# Seminar: Substitutions in a Nanobody Against a DUF423 Protein

## The target and its site

The target is a DUF423-domain-containing protein from Mortierellaceae, a family of fungi. The chain shown may be only one domain of it.

Target sequence: MMSSSFFLRAAALVGGMGVMSAAYGAHGLSKRVNGDEGKVKSWNTAANIQMIQAVALLAISQSPALMAKASGRYGASLILLGTTLFSGSIYGLILDQEKTIARALKLGPMTPLGGLTLICGWFALAL

The binder is a nanobody, numbered here by simple count along the chain.

Starting nanobody sequence: QVQLVESGGGLVQAGGSLRLSCAASGSFSLIEEMGWYRQAPGKQREVVATSKIDGTTNYADSVKGRFTISRDNDKNTVDLQMNNLKPEDTADYYCRAFVELSWPLYSEYWGQGTQVTVSS

Structure prediction before any mutation:
């Protein structure tokens, strides 16, 4: 299914994008959200969570024991998917400040679904 | 999601008192901070007083000892008791709330404002 090399490359991409997101949150986002300090806090939380998951994926990708187990590979896949849903939905919700076609995608429910997916992924690593 | 409704503004003579009230309604997990800001004609908006959910309060130097902020977490209201009012306190007063809608989603909300005019 998915290999150590796949998770290594995913971790690098997710981590790099997380740092870029954190930089935007620190320097550019405030203007886009008209100074809304809550939206900036939300964005920075999403970026921080994303970077934590990237480090986890990197570590998992380099663990022969976890990569050999179905629960380790499924755990890593759930962490990757959960990160995308959790942080991605938050970024989307903050950038979509109008009732537009983007809100038809229903990004709001994806945040808690992503959080649950992350939780399940982490616990799967212990199996 | 959250609305803030101010009341209590008006015209008062110098030395008088007013009490502003702001009520928050809507869907949220908690309100981390509520406070009052003001904007006089031709000036930038400035903080007057804030109250965090843990009870911590802050006041602008220009209003210390004259204004008192109080917060009722059960009713989600914040009041500003303004005593010994001066003409320089004349401004539009805005309620602000920093809100946790549902972790990790936060936003800030503002009321429409209430005018306070202090005559000499």
């Amino acid at each position: 299914m998915m290999s150590s090399s796949f998770f290594l490359r995913a971790a690098a991409l997710v981590g790099g994008m997380g740092v870029m997101s954190a930089a935007y949150g620190a320097h550019g986002l405030s203007k886009r959200v008209n100074g809304d300090e809550g939206k900036v806090k939300s964005w920075n939380t999403a970026a921080n969570i994303q970077m934590i998951q990237a480090v986890a994926l990197l570590a998992i990708s380099q663990s022969p024991a976890l990569m050999a187990k179905a629960s380790g590979r499924y755990g890593a896949s759930l962490i990757l998917l959960g990160t995308t849903l959790f942080s991605g939905s938050i970024y989307g919700l903050i950038l979509d400040q109008e009732k537009t076609i983007a809100r038809a995608l229903k990004l709001g429910p994806m945040t808690p679904l992503g959080g649950l997916t992350l939780i399940c992924g982490w616990f799967a690593l212990a199996l | 999601q959250v609305q803030l409704v101010e009341s209590g503004g008006g015209l008062v003579q110098a030395g008088g008192s007013l009490r502003l009230s702001c009520a928050a309604s809507g869907s949220f997990s908690l309100i981390e901070e509520m406070g009052w800001y003001r904007q006089a004609p031709g000036k930038q908006r400035e903080v007057v007083a804030t109250s965090k959910i843990d009870g911590t309060t802050n006041y602008a130097d220009s209003v210390k000892g004259r204004f008192t902020i109080s917060r009722d977490n059960d009713k989600n209201t914040v009041d500003l008791q303004m005593n010994n009012l001066k003409p320089e306190d004349t401004a539009d007063y805005y309620c602000r709330a920093f809100v946790e809608l549902s972790w990790p989603l936060y936003s800030e909300y503002w009321g429409q404002g209430t005018q306070v005019t202090v005559s000499s």

The structures and the outcomes here are all computed; no experiment stands behind them.

The site on the target lies mostly on helices and has two characters. One end is polar and charged, with Asp36 in a loop, then Glu37, Gly38, Lys39, Lys41 and Ser42. The other is greasier, with Thr45, Ile49, Phe86, Ile90, Leu93 and Thr111.

In the starting model, the nanobody's CDR3 does most of the work. Its Arg96 forms a salt bridge with target Glu37, and Phe98 lies against Glu37, Gly38 and Lys41. Trp103, Pro104 and Leu105 cover the greasy end, while Tyr106, Ser107 and Glu108 run along the polar end. From CDR1, Glu32 pairs with target Lys41. This design is our first template, and each candidate is compared with the template of the moment.

## Tyr106Trp

The first candidate swaps one CDR3 aromatic for a larger one, and it is predicted to weaken binding. Tyr106 rests on target Gly38 and Lys41, and its backbone bonds to Lys39 and Ser42. Trp106 keeps the side-chain contacts but loses the Lys39 bond, and the Glu32–Lys41 salt bridge disappears too. The bulkier ring may disturb its surroundings. The template stays.

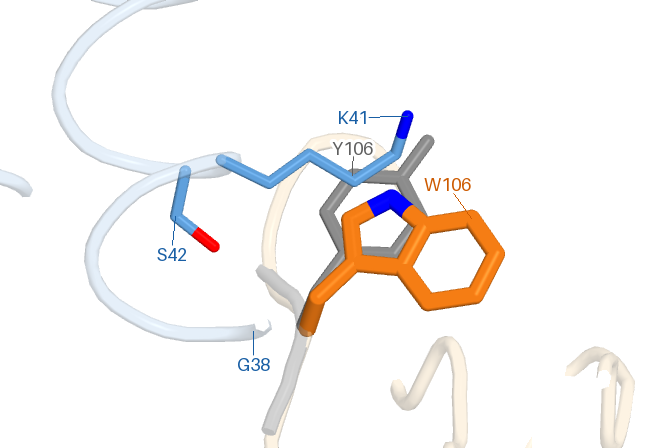
Close-up of Tyr106Trp, with the old side chain in gray, the new one in orange and target residues Gly38, Lys41 and Ser42 in blue. Dashes in these pictures mark polar contacts in a single prediction; some don't hold up in repeat predictions, and the text doesn't count them.

## Pro104Met/Glu108Gln

Two CDR3 substitutions come together here, and the predicted effect is close to nil. Pro104 touches target Thr45, Phe86 and Ile90; Met104 keeps only Phe86, along with the backbone bond to Ser42. At 108, Gln removes a negative charge that sits near target Asp36 and Glu37, and its side chain bonds to the backbone of Gly35. Losses and gains may cancel, but the pair cannot be separated. The template is unchanged.

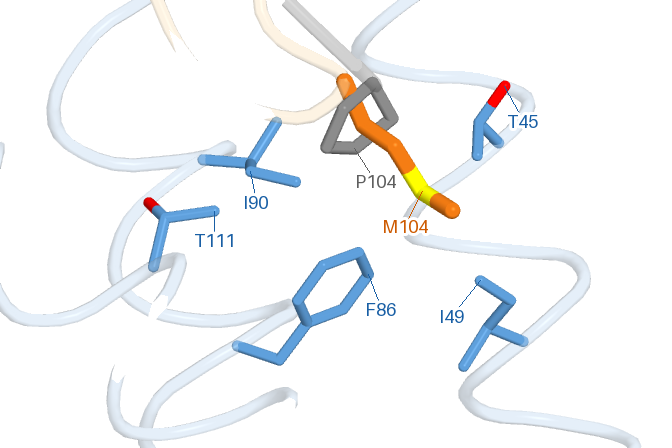
Close-up of Pro104Met, with target residues Thr45, Ile49, Phe86, Ile90 and Thr111.

## Tyr106Glu

Back at position 106, an acidic side chain replaces the aromatic ring, and the modelled interface deteriorates sharply. Tyr106 had broad contact with Gly38 and Lys41 of the target. Glu106 has no reliably modelled placement, so its contacts can't be read. The likely cost is the lost ring, which a nearby lysine does not make up for. We keep the template.

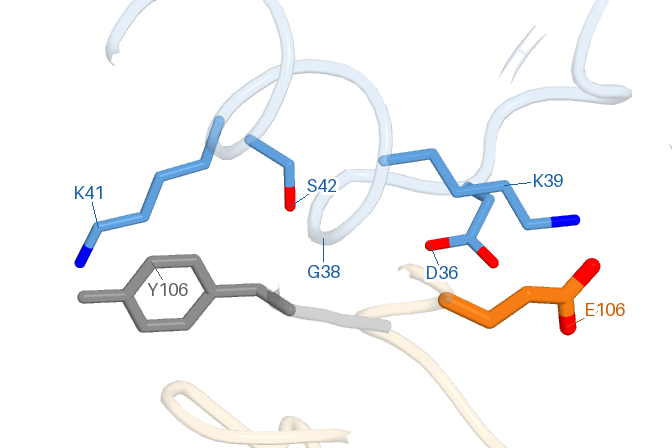
Close-up of Tyr106Glu laid onto the earlier design's pose, with target residues Asp36, Gly38, Lys39, Lys41 and Ser42.

## Phe98Tyr

This CDR3 candidate adds a single hydroxyl group, and predicted affinity falls. Phe98 lies against target Glu37, Gly38 and Lys41; Tyr98 keeps the first two and loses Lys41. The added polarity, with no new hydrogen bond to repay it, probably suits this spot less well. The template holds.

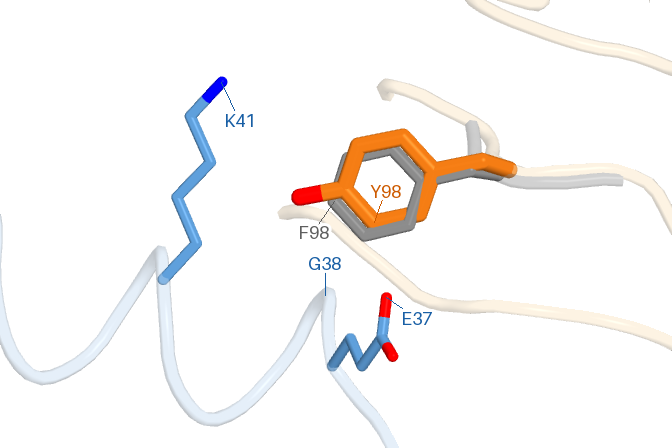
Close-up of Phe98Tyr, with target residues Glu37, Gly38 and Lys41.

## Thr56Ile

Now a CDR2 position, where a greasy side chain replaces a small polar one. The prediction hardly moves. Neither Thr56 nor Ile56 makes a steady contact with the target, so a flat result is unsurprising. The template remains as it was.

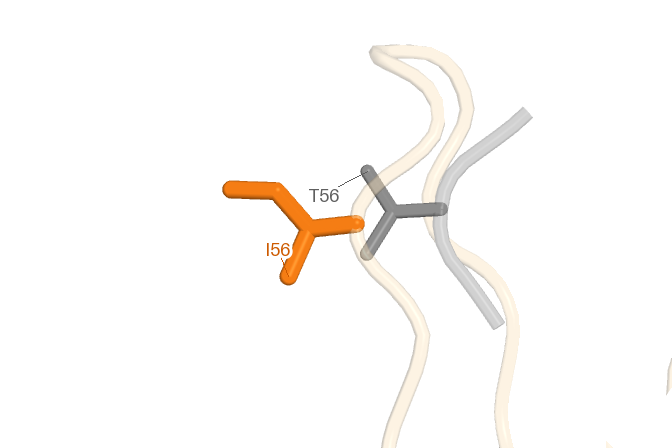
Close-up of Thr56Ile, with no target residue near enough to be drawn.

## Glu33Thr/Glu108Thr

This candidate replaces two acids with threonine, one in CDR1 and one in CDR3, and again the model sees little difference. Residue 33 has no steady target contact before or after. Thr108 keeps the backbone bond to target Asp36, and its side chain adds bonds to Asp36 and to the backbone of Glu37 and Gly38. Those extra bonds bring no visible gain, and the contacts don't say why. The template stays in place.

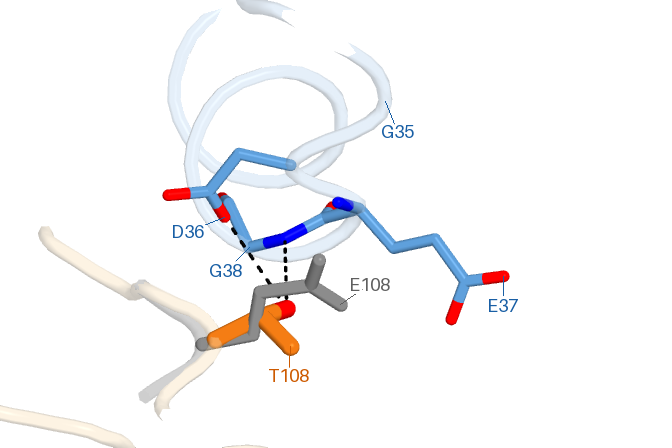
Close-up of Glu108Thr, with target residues Gly35, Asp36, Glu37 and Gly38.

## Leu105Thr

At the greasy end, a shorter and more polar side chain replaces leucine, and binding is predicted to weaken greatly. Leu105 sits against target Ile90, while Thr105 has no dependable position in the model. Threonine offers less greasy surface to an isoleucine, which is a plausible reason for the drop. The template is kept.

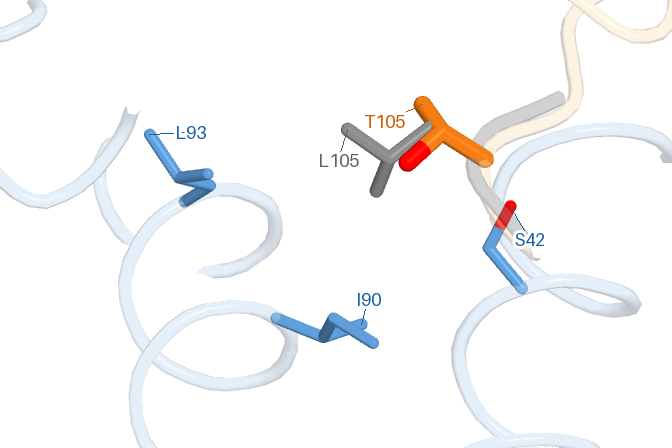
Close-up of Leu105Thr, with target residues Ser42, Ile90 and Leu93.

## Leu105Tyr

The same position now receives a large aromatic, and the predicted effect is negative. On paper Tyr105 does more than Leu105: it keeps Ile90, reaches Leu93 and Thr111, and forms a hydrogen bond with Thr111. The contacts therefore don't explain the result; they are a reminder that a longer contact list is not always a better interface. The template does not change.

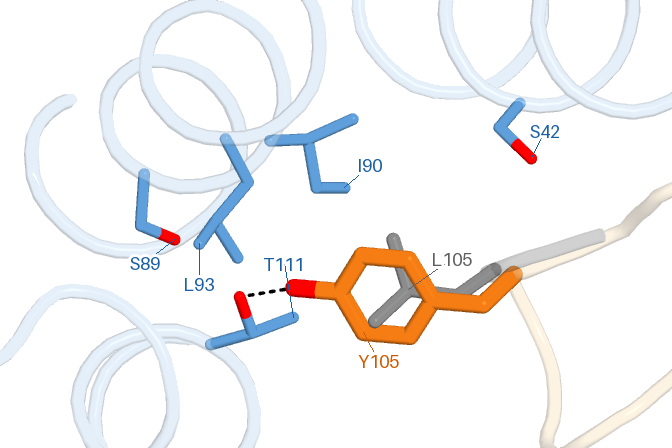
Close-up of Leu105Tyr, with target residues Ser42, Ser89, Ile90, Leu93 and Thr111.

## Tyr106His

Position 106 returns with a smaller, more polar ring, and the modelled interface deteriorates. Yet His106 keeps every contact listed for Tyr106: Gly38 and Lys41 beside the ring, Lys39 and Ser42 through the backbone. The contacts leave the drop unexplained, though the smaller ring may simply fill the space less well. We continue from the same template.

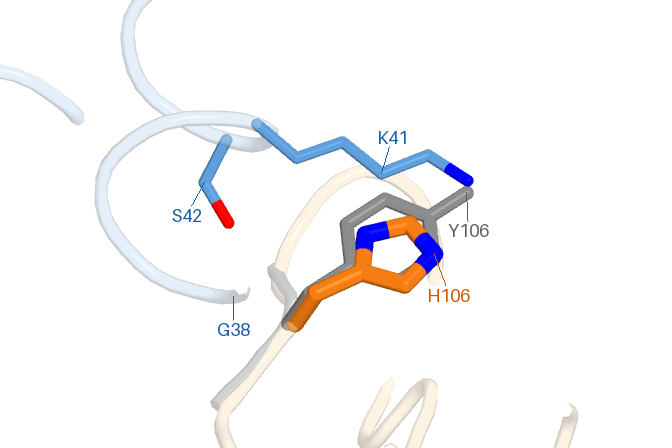
Close-up of Tyr106His, with target residues Gly38, Lys41 and Ser42.

## Leu30Arg

In CDR1, a greasy residue gives way to a positively charged one, and here predicted affinity rises. The reason is not visible: neither Leu30 nor Arg30 holds a steady contact with the target, and the Glu32–Lys41 salt bridge is even lost from the model. Arg30 is carried forward, and this design becomes the template.

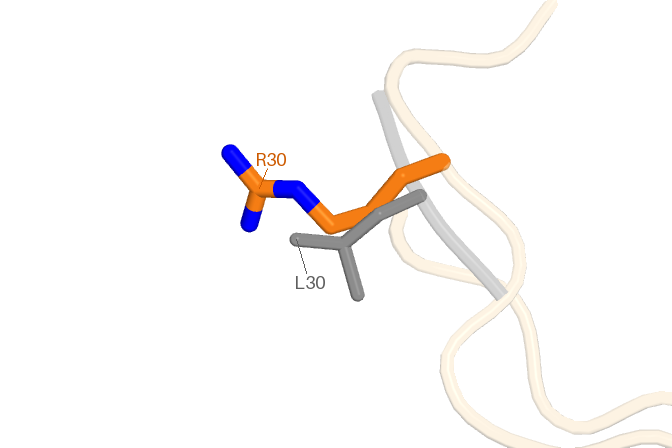
Close-up of Leu30Arg, with no target residue near enough to be drawn.

## Tyr106Thr

With Arg30 in place, a small polar side chain is tried at 106, and it is predicted to weaken binding. Thr106 keeps both backbone bonds and adds side-chain bonds to Ser42 and to the backbone of Gly38. It loses contact with Lys41, however. Apparently these hydrogen bonds do not replace the surface of an aromatic ring. The Arg30 template stands.

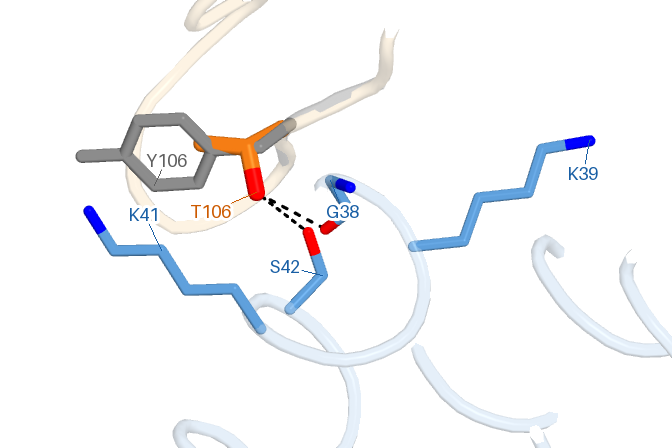
Close-up of Tyr106Thr, with target residues Gly38, Lys39, Lys41 and Ser42.

## Tyr106Trp/Glu108Asp

Tryptophan returns at 106, this time alongside a shorter acid at 108, and the modelled interface improves. Trp106 now keeps the Lys39 backbone bond and spreads over Gly38, Lys41, Ser42 and Thr45. Asp108 still sits near the like charges of Asp36 and Glu37, but its side chain bonds to the backbone of Glu37 and Gly38. Wider aromatic contact may help, yet Trp106 alone did worse in the earlier template, which also lacked Arg30. The credit can't be assigned. Both substitutions join the template.

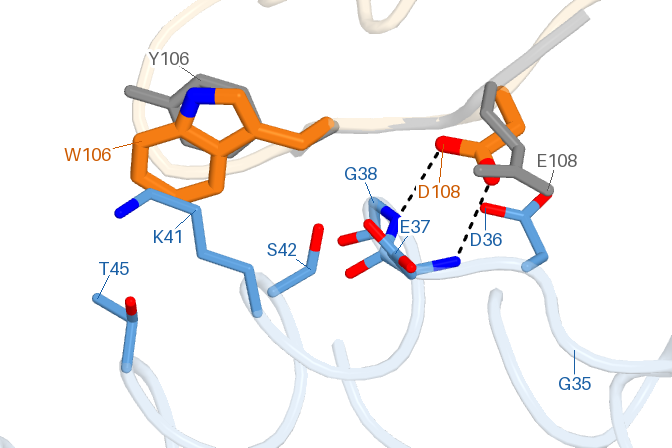
Close-up of Tyr106Trp/Glu108Asp, with target residues Gly35, Asp36, Glu37, Gly38, Lys41, Ser42 and Thr45.

## Phe98Tyr/Pro104Tyr

Two tyrosines enter CDR3 together, and the predicted loss is large. Tyr98 again gives up Lys41. Tyr104 gains Thr111 but loses Thr45 and the backbone bond to Ser42, while Leu105 lets go of Ile90. The bulk of Tyr104 may push its neighbors aside, though the two changes are not separated here. The template is retained.

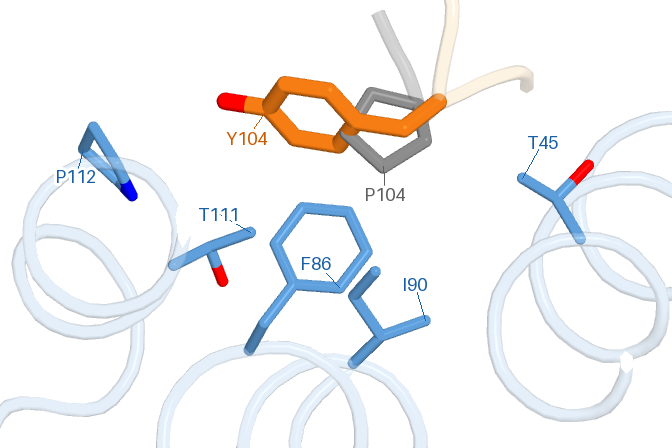
Close-up of Pro104Tyr, with target residues Thr45, Phe86, Ile90, Thr111 and Pro112.

## Trp103Val/Pro104Tyr

Next, valine replaces a large aromatic while tyrosine replaces its proline neighbor. Binding is again predicted to weaken greatly. Trp103 and Pro104 together cover Thr45, Phe86 and Ile90 of the target, and neither replacement has a trustworthy position. Losing the broad tryptophan surface is a likely cost, but this pair cannot show which change matters more. The template survives.

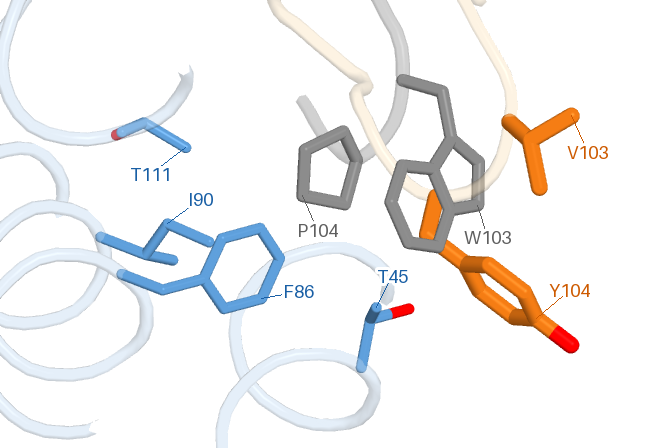
Close-up of Trp103Val/Pro104Tyr, with target residues Thr45, Phe86, Ile90 and Thr111.

## Arg96Tyr

Here an uncharged aromatic replaces a positively charged residue, and the modelled interface deteriorates severely. Arg96 forms a salt bridge with target Glu37. Tyrosine has no positive charge with which to do so, and its placement is uncertain. The lost charge pairing is the simplest explanation. Arg96 stays in the template.

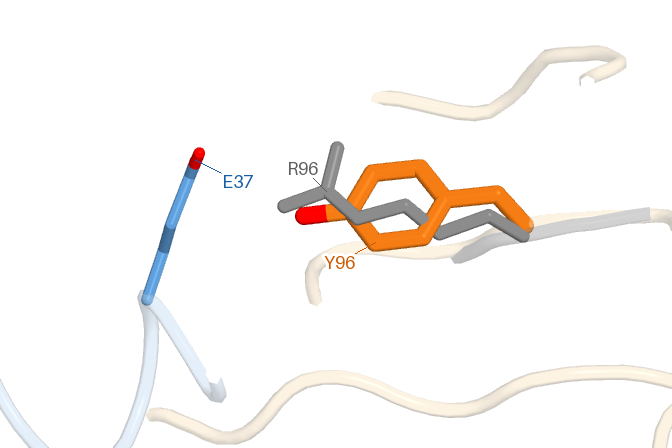
Close-up of Arg96Tyr laid onto the earlier design's pose, with target residue Glu37.

## Asp108Val

At 108, the acid becomes a small greasy residue, and the predicted effect is positive. Val108 gives up the side-chain bonds to Glu37 and Gly38 but keeps its backbone bond to Asp36 and its contact there. It also takes a negative charge away from Asp36 and Glu37, which probably helps, and the Glu32–Lys41 salt bridge reappears. Val108 enters the template.

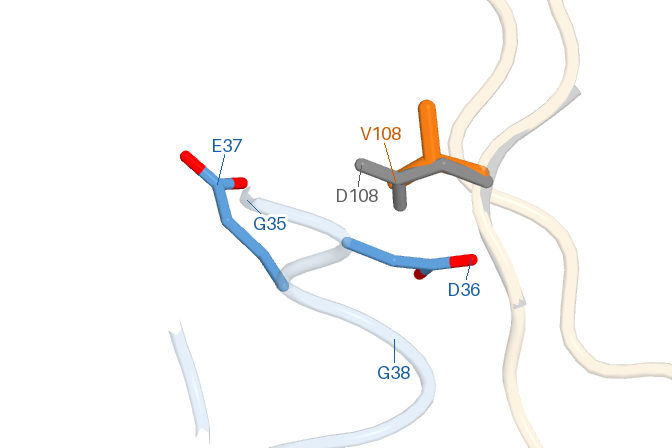
Close-up of Asp108Val, with target residues Gly35, Asp36, Glu37 and Gly38.

## Trp106Gln

The last candidate puts a flexible polar side chain in place of Trp106, and predicted affinity falls. Gln106 keeps the backbone bonds to Lys39 and Ser42 but touches only Gly38 with its side chain, and the Glu32–Lys41 salt bridge goes. The lost aromatic surface is the likely reason. The template is unchanged.

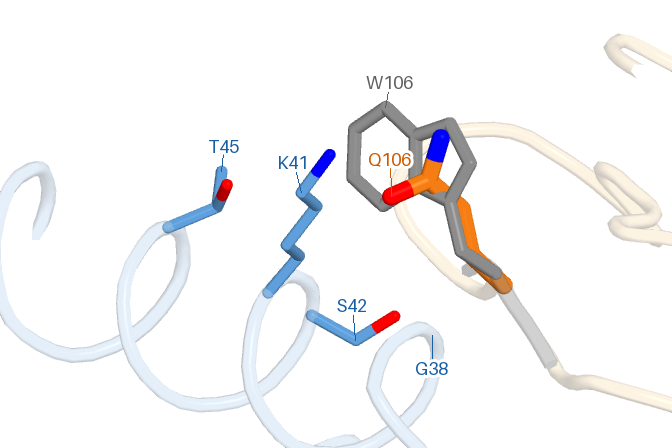
Close-up of Trp106Gln, with target residues Gly38, Lys41, Ser42 and Thr45.

## The final design

The overall best is therefore the template with Arg30, Trp106 and Val108, predicted to be far better than the starting design.

Final nanobody sequence: QVQLVESGGGLVQAGGSLRLSCAASGSFSRIEEMGWYRQAPGKQREVVATSKIDGTTNYADSVKGRFTISRDNDKNTVDLQMNNLKPEDTADYYCRAFVELSWPLWSVYWGQGTQVTVSS

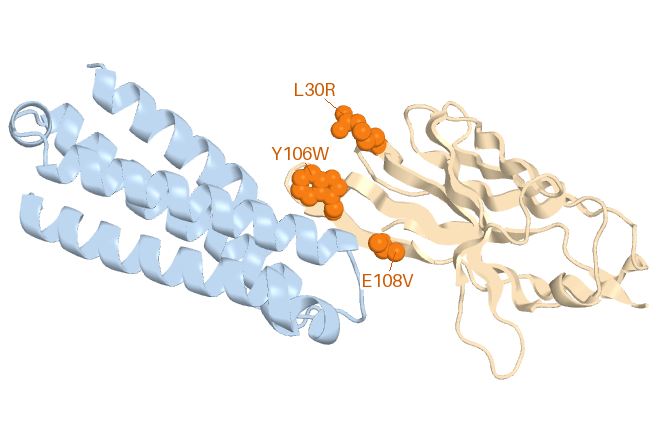
The whole final complex, with the target in pale blue, the binder in pale orange and the side chains that differ from the start as orange spheres.

## What this target wants from a binder

The predictions favor a CDR3 that matches the two characters of the site. At the polar end, they favor a positive charge at 96 to pair with target Glu37, and phenylalanine rather than tyrosine at 98.

Position 106 calls for a broad aromatic over Gly38 and Lys41. Glutamate, threonine, glutamine and even histidine all fare worse there. Tryptophan is part of the best design, but its benefit appears only in company with other changes.

At 108, the backbone bond to Asp36 persists in every variant, so the side chain is freer to change. Valine is favored over aspartate, and an acid beside Asp36 and Glu37 looks like a poor choice. Losing the charge may not be enough, since glutamine and threonine, each tested with a second change, give no gain.

At the greasy end, leucine suits 105 better than threonine or tyrosine. Trp103 and Pro104 look worth keeping, though their replacements were never tested alone. Arginine at 30 is favored for reasons the contacts don't reveal, and position 56 seems indifferent to the one change tried.